Mutating a minibinder against a DUF5606 domain-containing protein

The target, a DUF5606 domain-containing protein from Bacteroidota: MDLTEILSITGKPGLFKMVANVKNGLIVESLIDNKRFPVFAHERISSLEEISIFTMEEDLPLKEVFKKIADHLAGASIDSQIGATRSQTEFFKTVIPNYDEERVYSSHIKKILTWYKLLQDNNLLNFEEENKEDQMKDATPEESAEKSEK

The starting 93-residue minibinder: GLASLLSAPEAEVDVRLRRIGPEKFDVIPVDVTILDDEDREPVTAYIFAQADGTVNLFFELEGYMFSAVIDPRKYEPGKEYTQRLRLKREPLN

Co-folded model of the target and the binder:
Amino acid sequence: MDLTEILSITGKPGLFKMVANVKNGLIVESLIDNKRFPVFAHERISSLEEISIFTMEEDLPLKEVFKKIADHLAGASIDSQIGATRSQTEFFKTVIPNYDEERVYSSHIKKILTWYKLLQDNNLLNFEEENKEDQMKDATPEESAEKSEK
Amino acid sequence: GLASLLSAPEAEVDVRLRRIGPEKFDVIPVDVTILDDEDREPVTAYIFAQADGTVNLFFELEGYMFSAVIDPRKYEPGKEYTQRLRLKREPLN
């Protein structure tokens, strides 16, 4: 699983997929409503690939956190585990027993679980996805399918 | 014109669009000239499709982001297109 193109943008709810680089920013697609829009320079953007959580041992990359959640759920939706703050924290502790409870707050846990749900709902948690390019496009559509001239 | 764009959440304006580069990652760069403010330098804008097939134009001007639905026609390099657009001023964070 590669989270390099999955972004968090400060001040904007949800997560975003990078679509294109442009001269003064990025074009992104919201995972909440699939709308595309530019994000211009100086907005605070974080790639999920660069995020880790504190544990009592080594920092754990966010993608490994998501993998542990997925393994624990064994294909079930995370919806059964989303609820009151106490239940979210208890679930997270079950999945990552050694997380650093002094530095990882309940608000961080809520965000991580919300992000997991958003990625799950968008089918972006495919840990066996190997395609770097679209390999199912071995035929070029003929221009006969696009006969309109403008 | 520009005054309408800055004073209301939506405004209809006449613009000139000129494609200024190749399509990359399904994004077409154009220069936008607002026709009742032609002394202003053109603003770089981006044309791309939404997931539902709607084609949008986006640009930033005077600290605001503006968007419009635009005809899904081919925009030829270097060619100019005059259009009347219903521009929406997008909220900032």

The site centres on target strand residues A20, I27, R36, F37, P38 and F40, along with loop residue V22. The binder meets this largely nonpolar surface mainly through strands 3, 4 and 5. All structures and binding effects here are inferred by computation, and none is measured. Each mutant is made from and compared with the working design, the best sequence so far.

1. Q: What happens with A51S in a binder loop and F58N on strand 4?

A: The pair is predicted to impair binding, and no reliable pose emerges. Binder A51 only grazes target N34, whereas F58 rests against target F37 and P38. Replacing that ring with a small polar amide is the likelier cause, though neither mutation is tested alone.

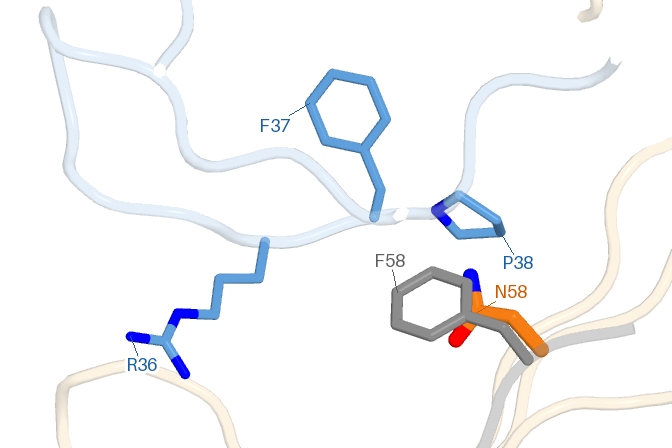
F58N beside target R36, F37 and P38, with the old side chain gray, the new one orange and target residues blue. Here and below, any dashes link polar atoms that lie close in one sampled model; the text goes by what most predictions agree on, which may be fewer bonds.

2. Q: How do Q50D on strand 3 and M65G on strand 5 fare?

A: This mutant is a poorer predicted binder, and its placement is uncertain. Binder Q50 lies against target R36 and hydrogen-bonds to its backbone, while binder M65 covers target P38 and F40. Aspartate reaches less far and glycine has no side chain, so either could cost contact.

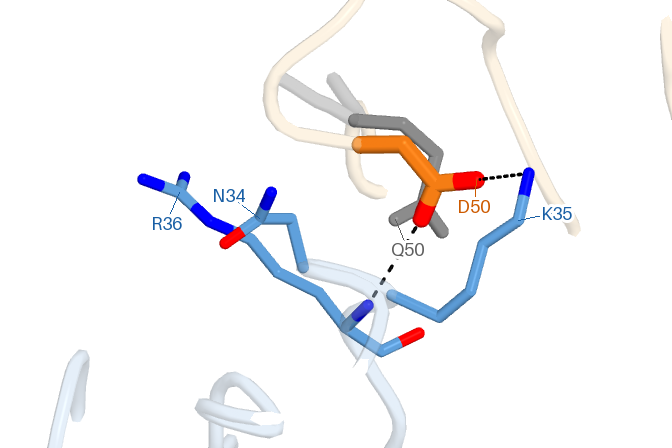
Q50D near target N34, K35 and R36.

3. Q: What about F48H on strand 3 with A51L?

A: Together they are predicted to be deleterious, leaving no dependable pose. Binder F48 nestles against target I27, R36 and F37, a patch that may suit polar histidine poorly. The bulkier loop leucine could also contribute.

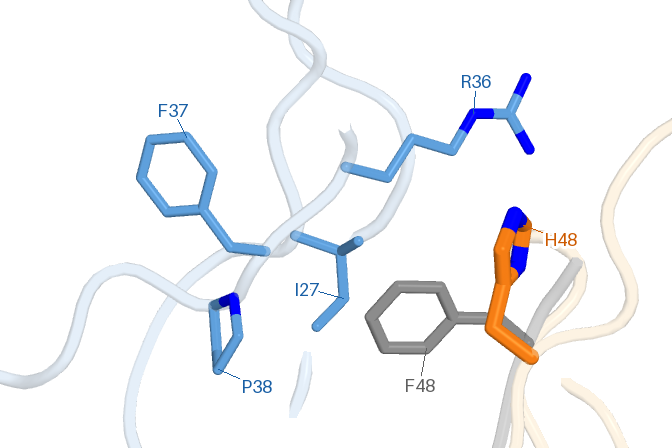
F48H overlaid on the earlier pose, with target I27, R36, F37 and P38.

4. Q: Suppose strand 4 takes both F58L and E60D?

A: The result is inferior by the score, with its binding geometry unresolved. Leucine stays nonpolar and aspartate stays acidic, but both are smaller than before. They may fall short of target F37 and P38, met by binder F58, and target F40, met by binder E60.

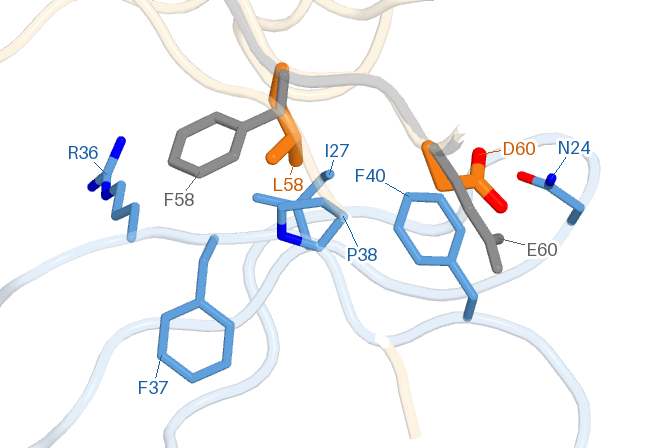
F58L and E60D overlaid on the earlier pose, near target F37, P38 and F40.

5. Q: What does V27I on strand 2 do alone?

A: It is predicted to improve binding and enters the working design. Binder V27 only brushes target A20, V22 and I27, while the new isoleucine packs against target I27. The extra carbon plausibly fills a nonpolar gap, outweighing a lost contact between binder N93 and target G11.

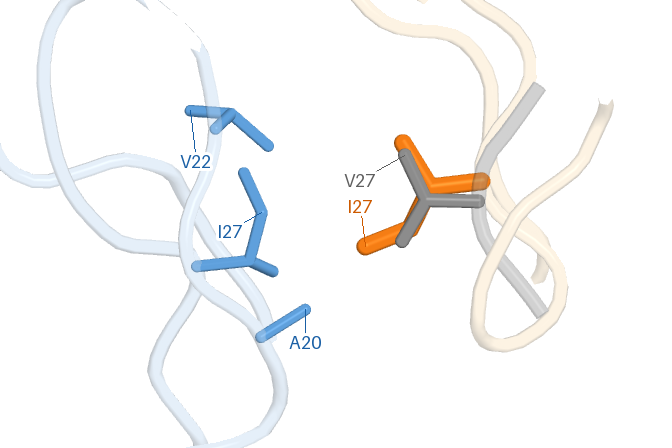
V27I facing target A20, V22 and I27.

6. Q: What follows from the loop mutation F25I together with F48P?

A: The mutant is a far poorer predicted binder and cannot be placed reliably. It loses the binder F25 ring from target A20 and the F48 ring from target I27, R36 and F37. Proline also lacks a backbone NH and may distort strand 3, though these effects are not separated.

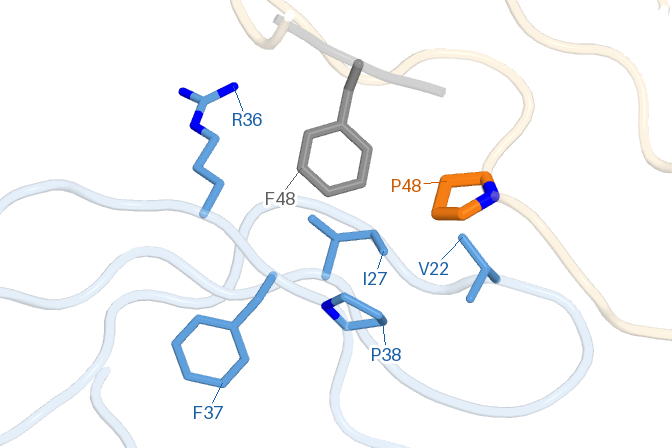
F48P overlaid on the earlier pose, near target I27, R36 and F37.

7. Q: And T54E on strand 4 with R73Q in a loop?

A: The pair is predicted to be beneficial, and both are carried forward. Neither position touches the target consistently before or after, so the contacts do not explain the gain.

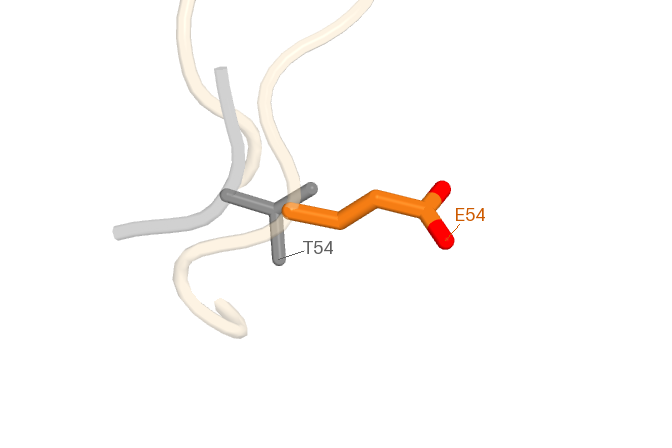
T54E, with no target residue close enough to draw.

8. Q: How does the binder respond to I27Y plus Q50D?

A: The combination is predicted to impair binding severely, and no clear pose remains. Tyrosine may be too large for the space where the binder's isoleucine meets target I27. Aspartate may add to the cost by disturbing the contact with target R36.

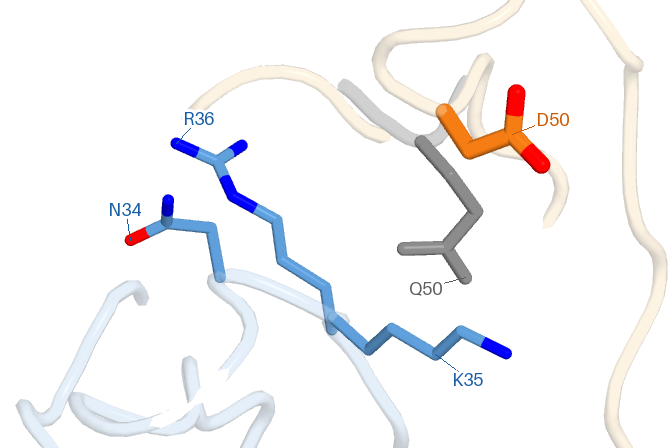
Q50D overlaid on the earlier pose, with target N34, K35 and R36.

9. Q: What is the effect of Q50S by itself?

A: It is predicted to be strongly deleterious, and here position 50 alone is responsible. With no trustworthy pose the reason is an inference, but serine seems too short both to lie along target R36 and to hydrogen-bond to its backbone.

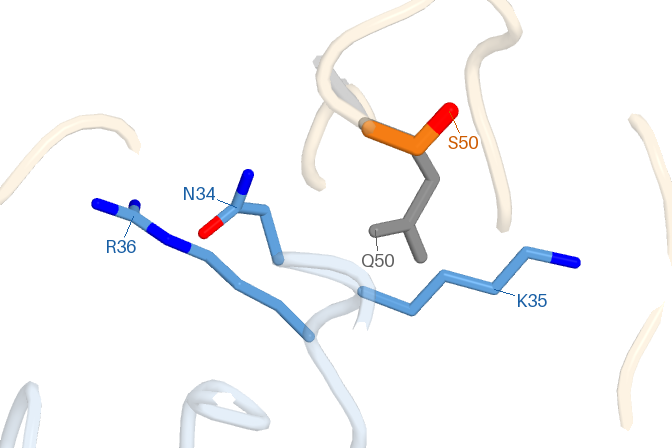
Q50S overlaid on the earlier pose, with target N34, K35 and R36.

10. Q: What if strand 3 receives V43I and F48I?

A: This is a better predicted binder and becomes the working design. Binder position 43 has no lasting target contact either way, and I48 keeps the ring's partners, target I27, R36 and F37. Elsewhere, binder F25 gains a backbone hydrogen bond to target R36, and binder D52 a salt bridge to target K35. Compact, strand-favoring isoleucine may let the surfaces settle together, but neither mutation can be credited alone.

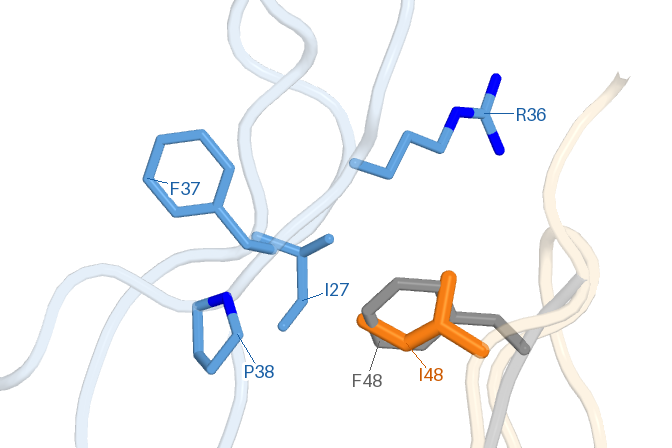
F48I among target I27, R36, F37 and P38.

11. Q: What comes of the single loop mutation D52S?

A: The mutant is far inferior by the score and has no well-defined pose. Neutral serine cannot replace the salt bridge between binder D52 and target K35, which suggests that this charge pair matters a great deal.

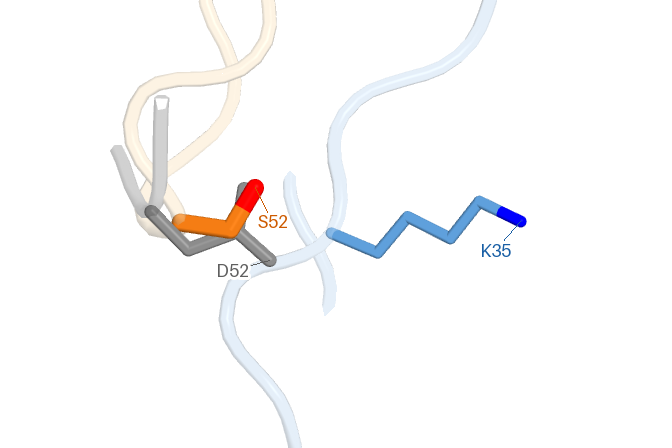
D52S beside target K35.

12. Q: How about Y46V on strand 3 with D52Q?

A: These are predicted to impair binding greatly, leaving the pose uncertain. In the working design, binder Y46 leans on target V22 and hydrogen-bonds to target N24 and the K23 backbone. Valine lacks that reach and the hydroxyl, while glutamine lacks the charge that pairs with target K35. Either loss could matter.

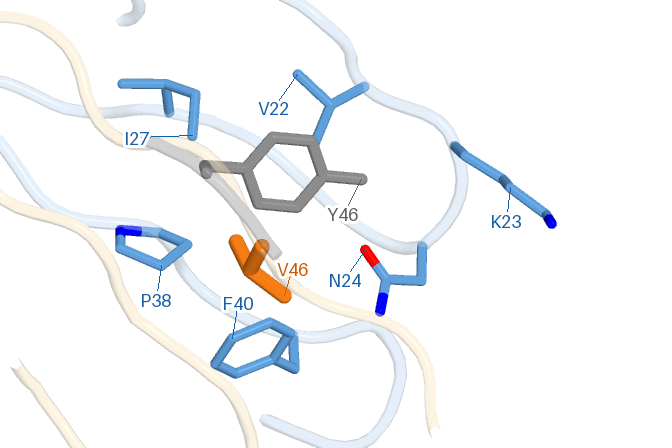
Y46V overlaid on the earlier pose, near target V22, K23 and N24.

13. Q: What does Q50D do alongside N93K at the binder's C-terminus?

A: The pair gives a poorer predicted binder. Binder D50 keeps the contact with target K35 and the hydrogen bond to the target R36 backbone, and even adds a salt bridge to K35, but it no longer packs against R36. Binder position 93 only skims target E43 in either form, so the lost packing is the likelier explanation.

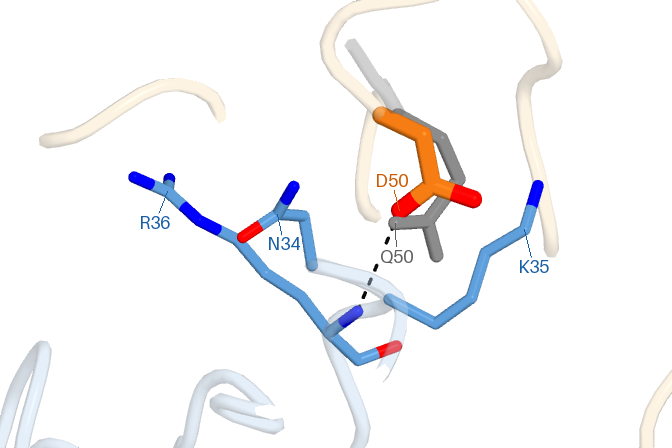
Q50D with target N34, K35 and R36.

14. Q: What happens with A8P in a binder loop?

A: It is predicted to be neutral and is not retained. Neither alanine nor proline engages the target steadily, and the loop apparently tolerates the stiffer residue.

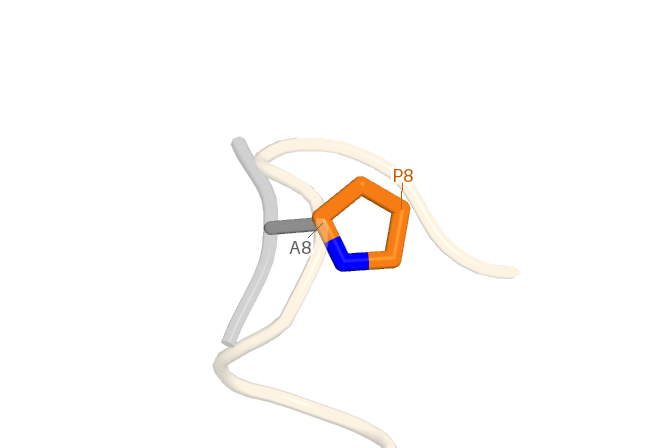
A8P, with no target residue near enough to show.

15. Q: How do D52G and F58E fare together?

A: They are predicted to be highly deleterious. Glycine removes the salt bridge to target K35. Binder E58 still touches target P38 but loses target F37, and binder L92 loses target F40. A broken charge pair and a carboxylate on a nonpolar patch may both contribute.

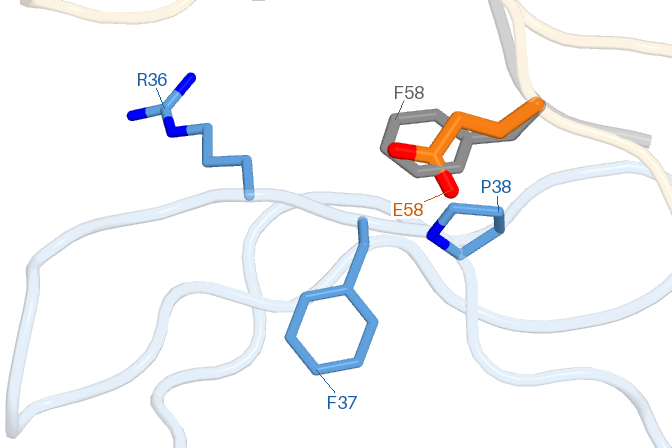
F58E near target R36, F37 and P38.

16. Q: What about E60P on strand 4 with P77E in a loop?

A: The mutant is about level by the score, so the working design stands. Proline rests on target F40 as glutamate does, suggesting that this contact needs no charge. Binder T44 gains a backbone hydrogen bond to target N24, binder Y46 meets target F40, and binder E90 forms a salt bridge with target K12, yet these additions bring no net predicted gain.

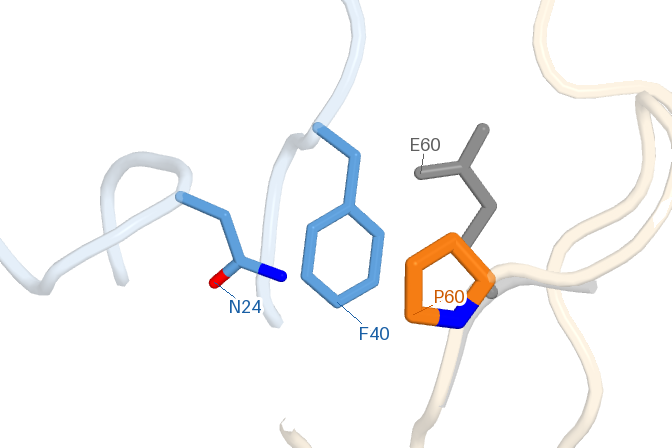
E60P beside target N24 and F40.

The best design overall is mutant 10, a far better predicted binder than the start, with a confidently modelled interface. It carries V27I, V43I, F48I, T54E and R73Q: GLASLLSAPEAEVDVRLRRIGPEKFDIIPVDVTILDDEDREPITAYIIAQADGEVNLFFELEGYMFSAVIDPQKYEPGKEYTQRLRLKREPLN

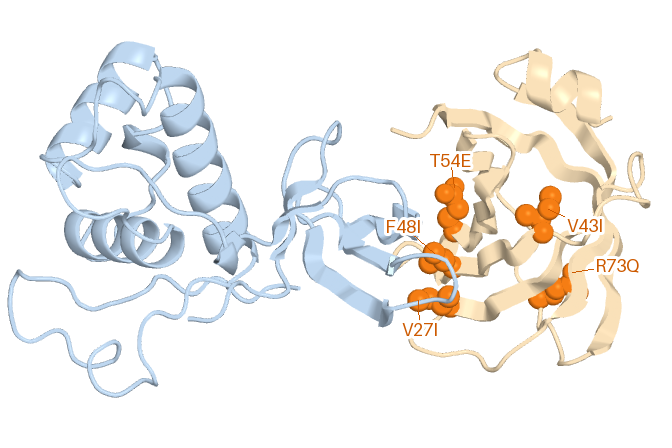
The final complex, with the target pale blue, the binder pale orange and side chains that differ from the start as orange spheres.

The predictions favor a closely fitted nonpolar centre. Binder I27 and I48 both meet target I27, and binder I48, F58 and M65 together cover target R36, F37, P38 and F40. Binder F25 extends this surface to target V19 and A20, while binder E60 and L92 also touch target F40.

Around that centre, they favor polar side chains of suitable length and charge: binder Q50 along target R36, binder Y46 against the target's V22 to N24 loop, and binder D52 paired with target K35, which binder E54 also bridges in the final model. Single mutations support the preferences at binder positions 27, 50 and 52, and the others rest on paired mutations or modelled contacts. The predictions argue against shortening binder Q50 or neutralizing D52 and, less directly, against tyrosine at 27, histidine or proline at 48, and smaller side chains at 25, 46, 58 and 65.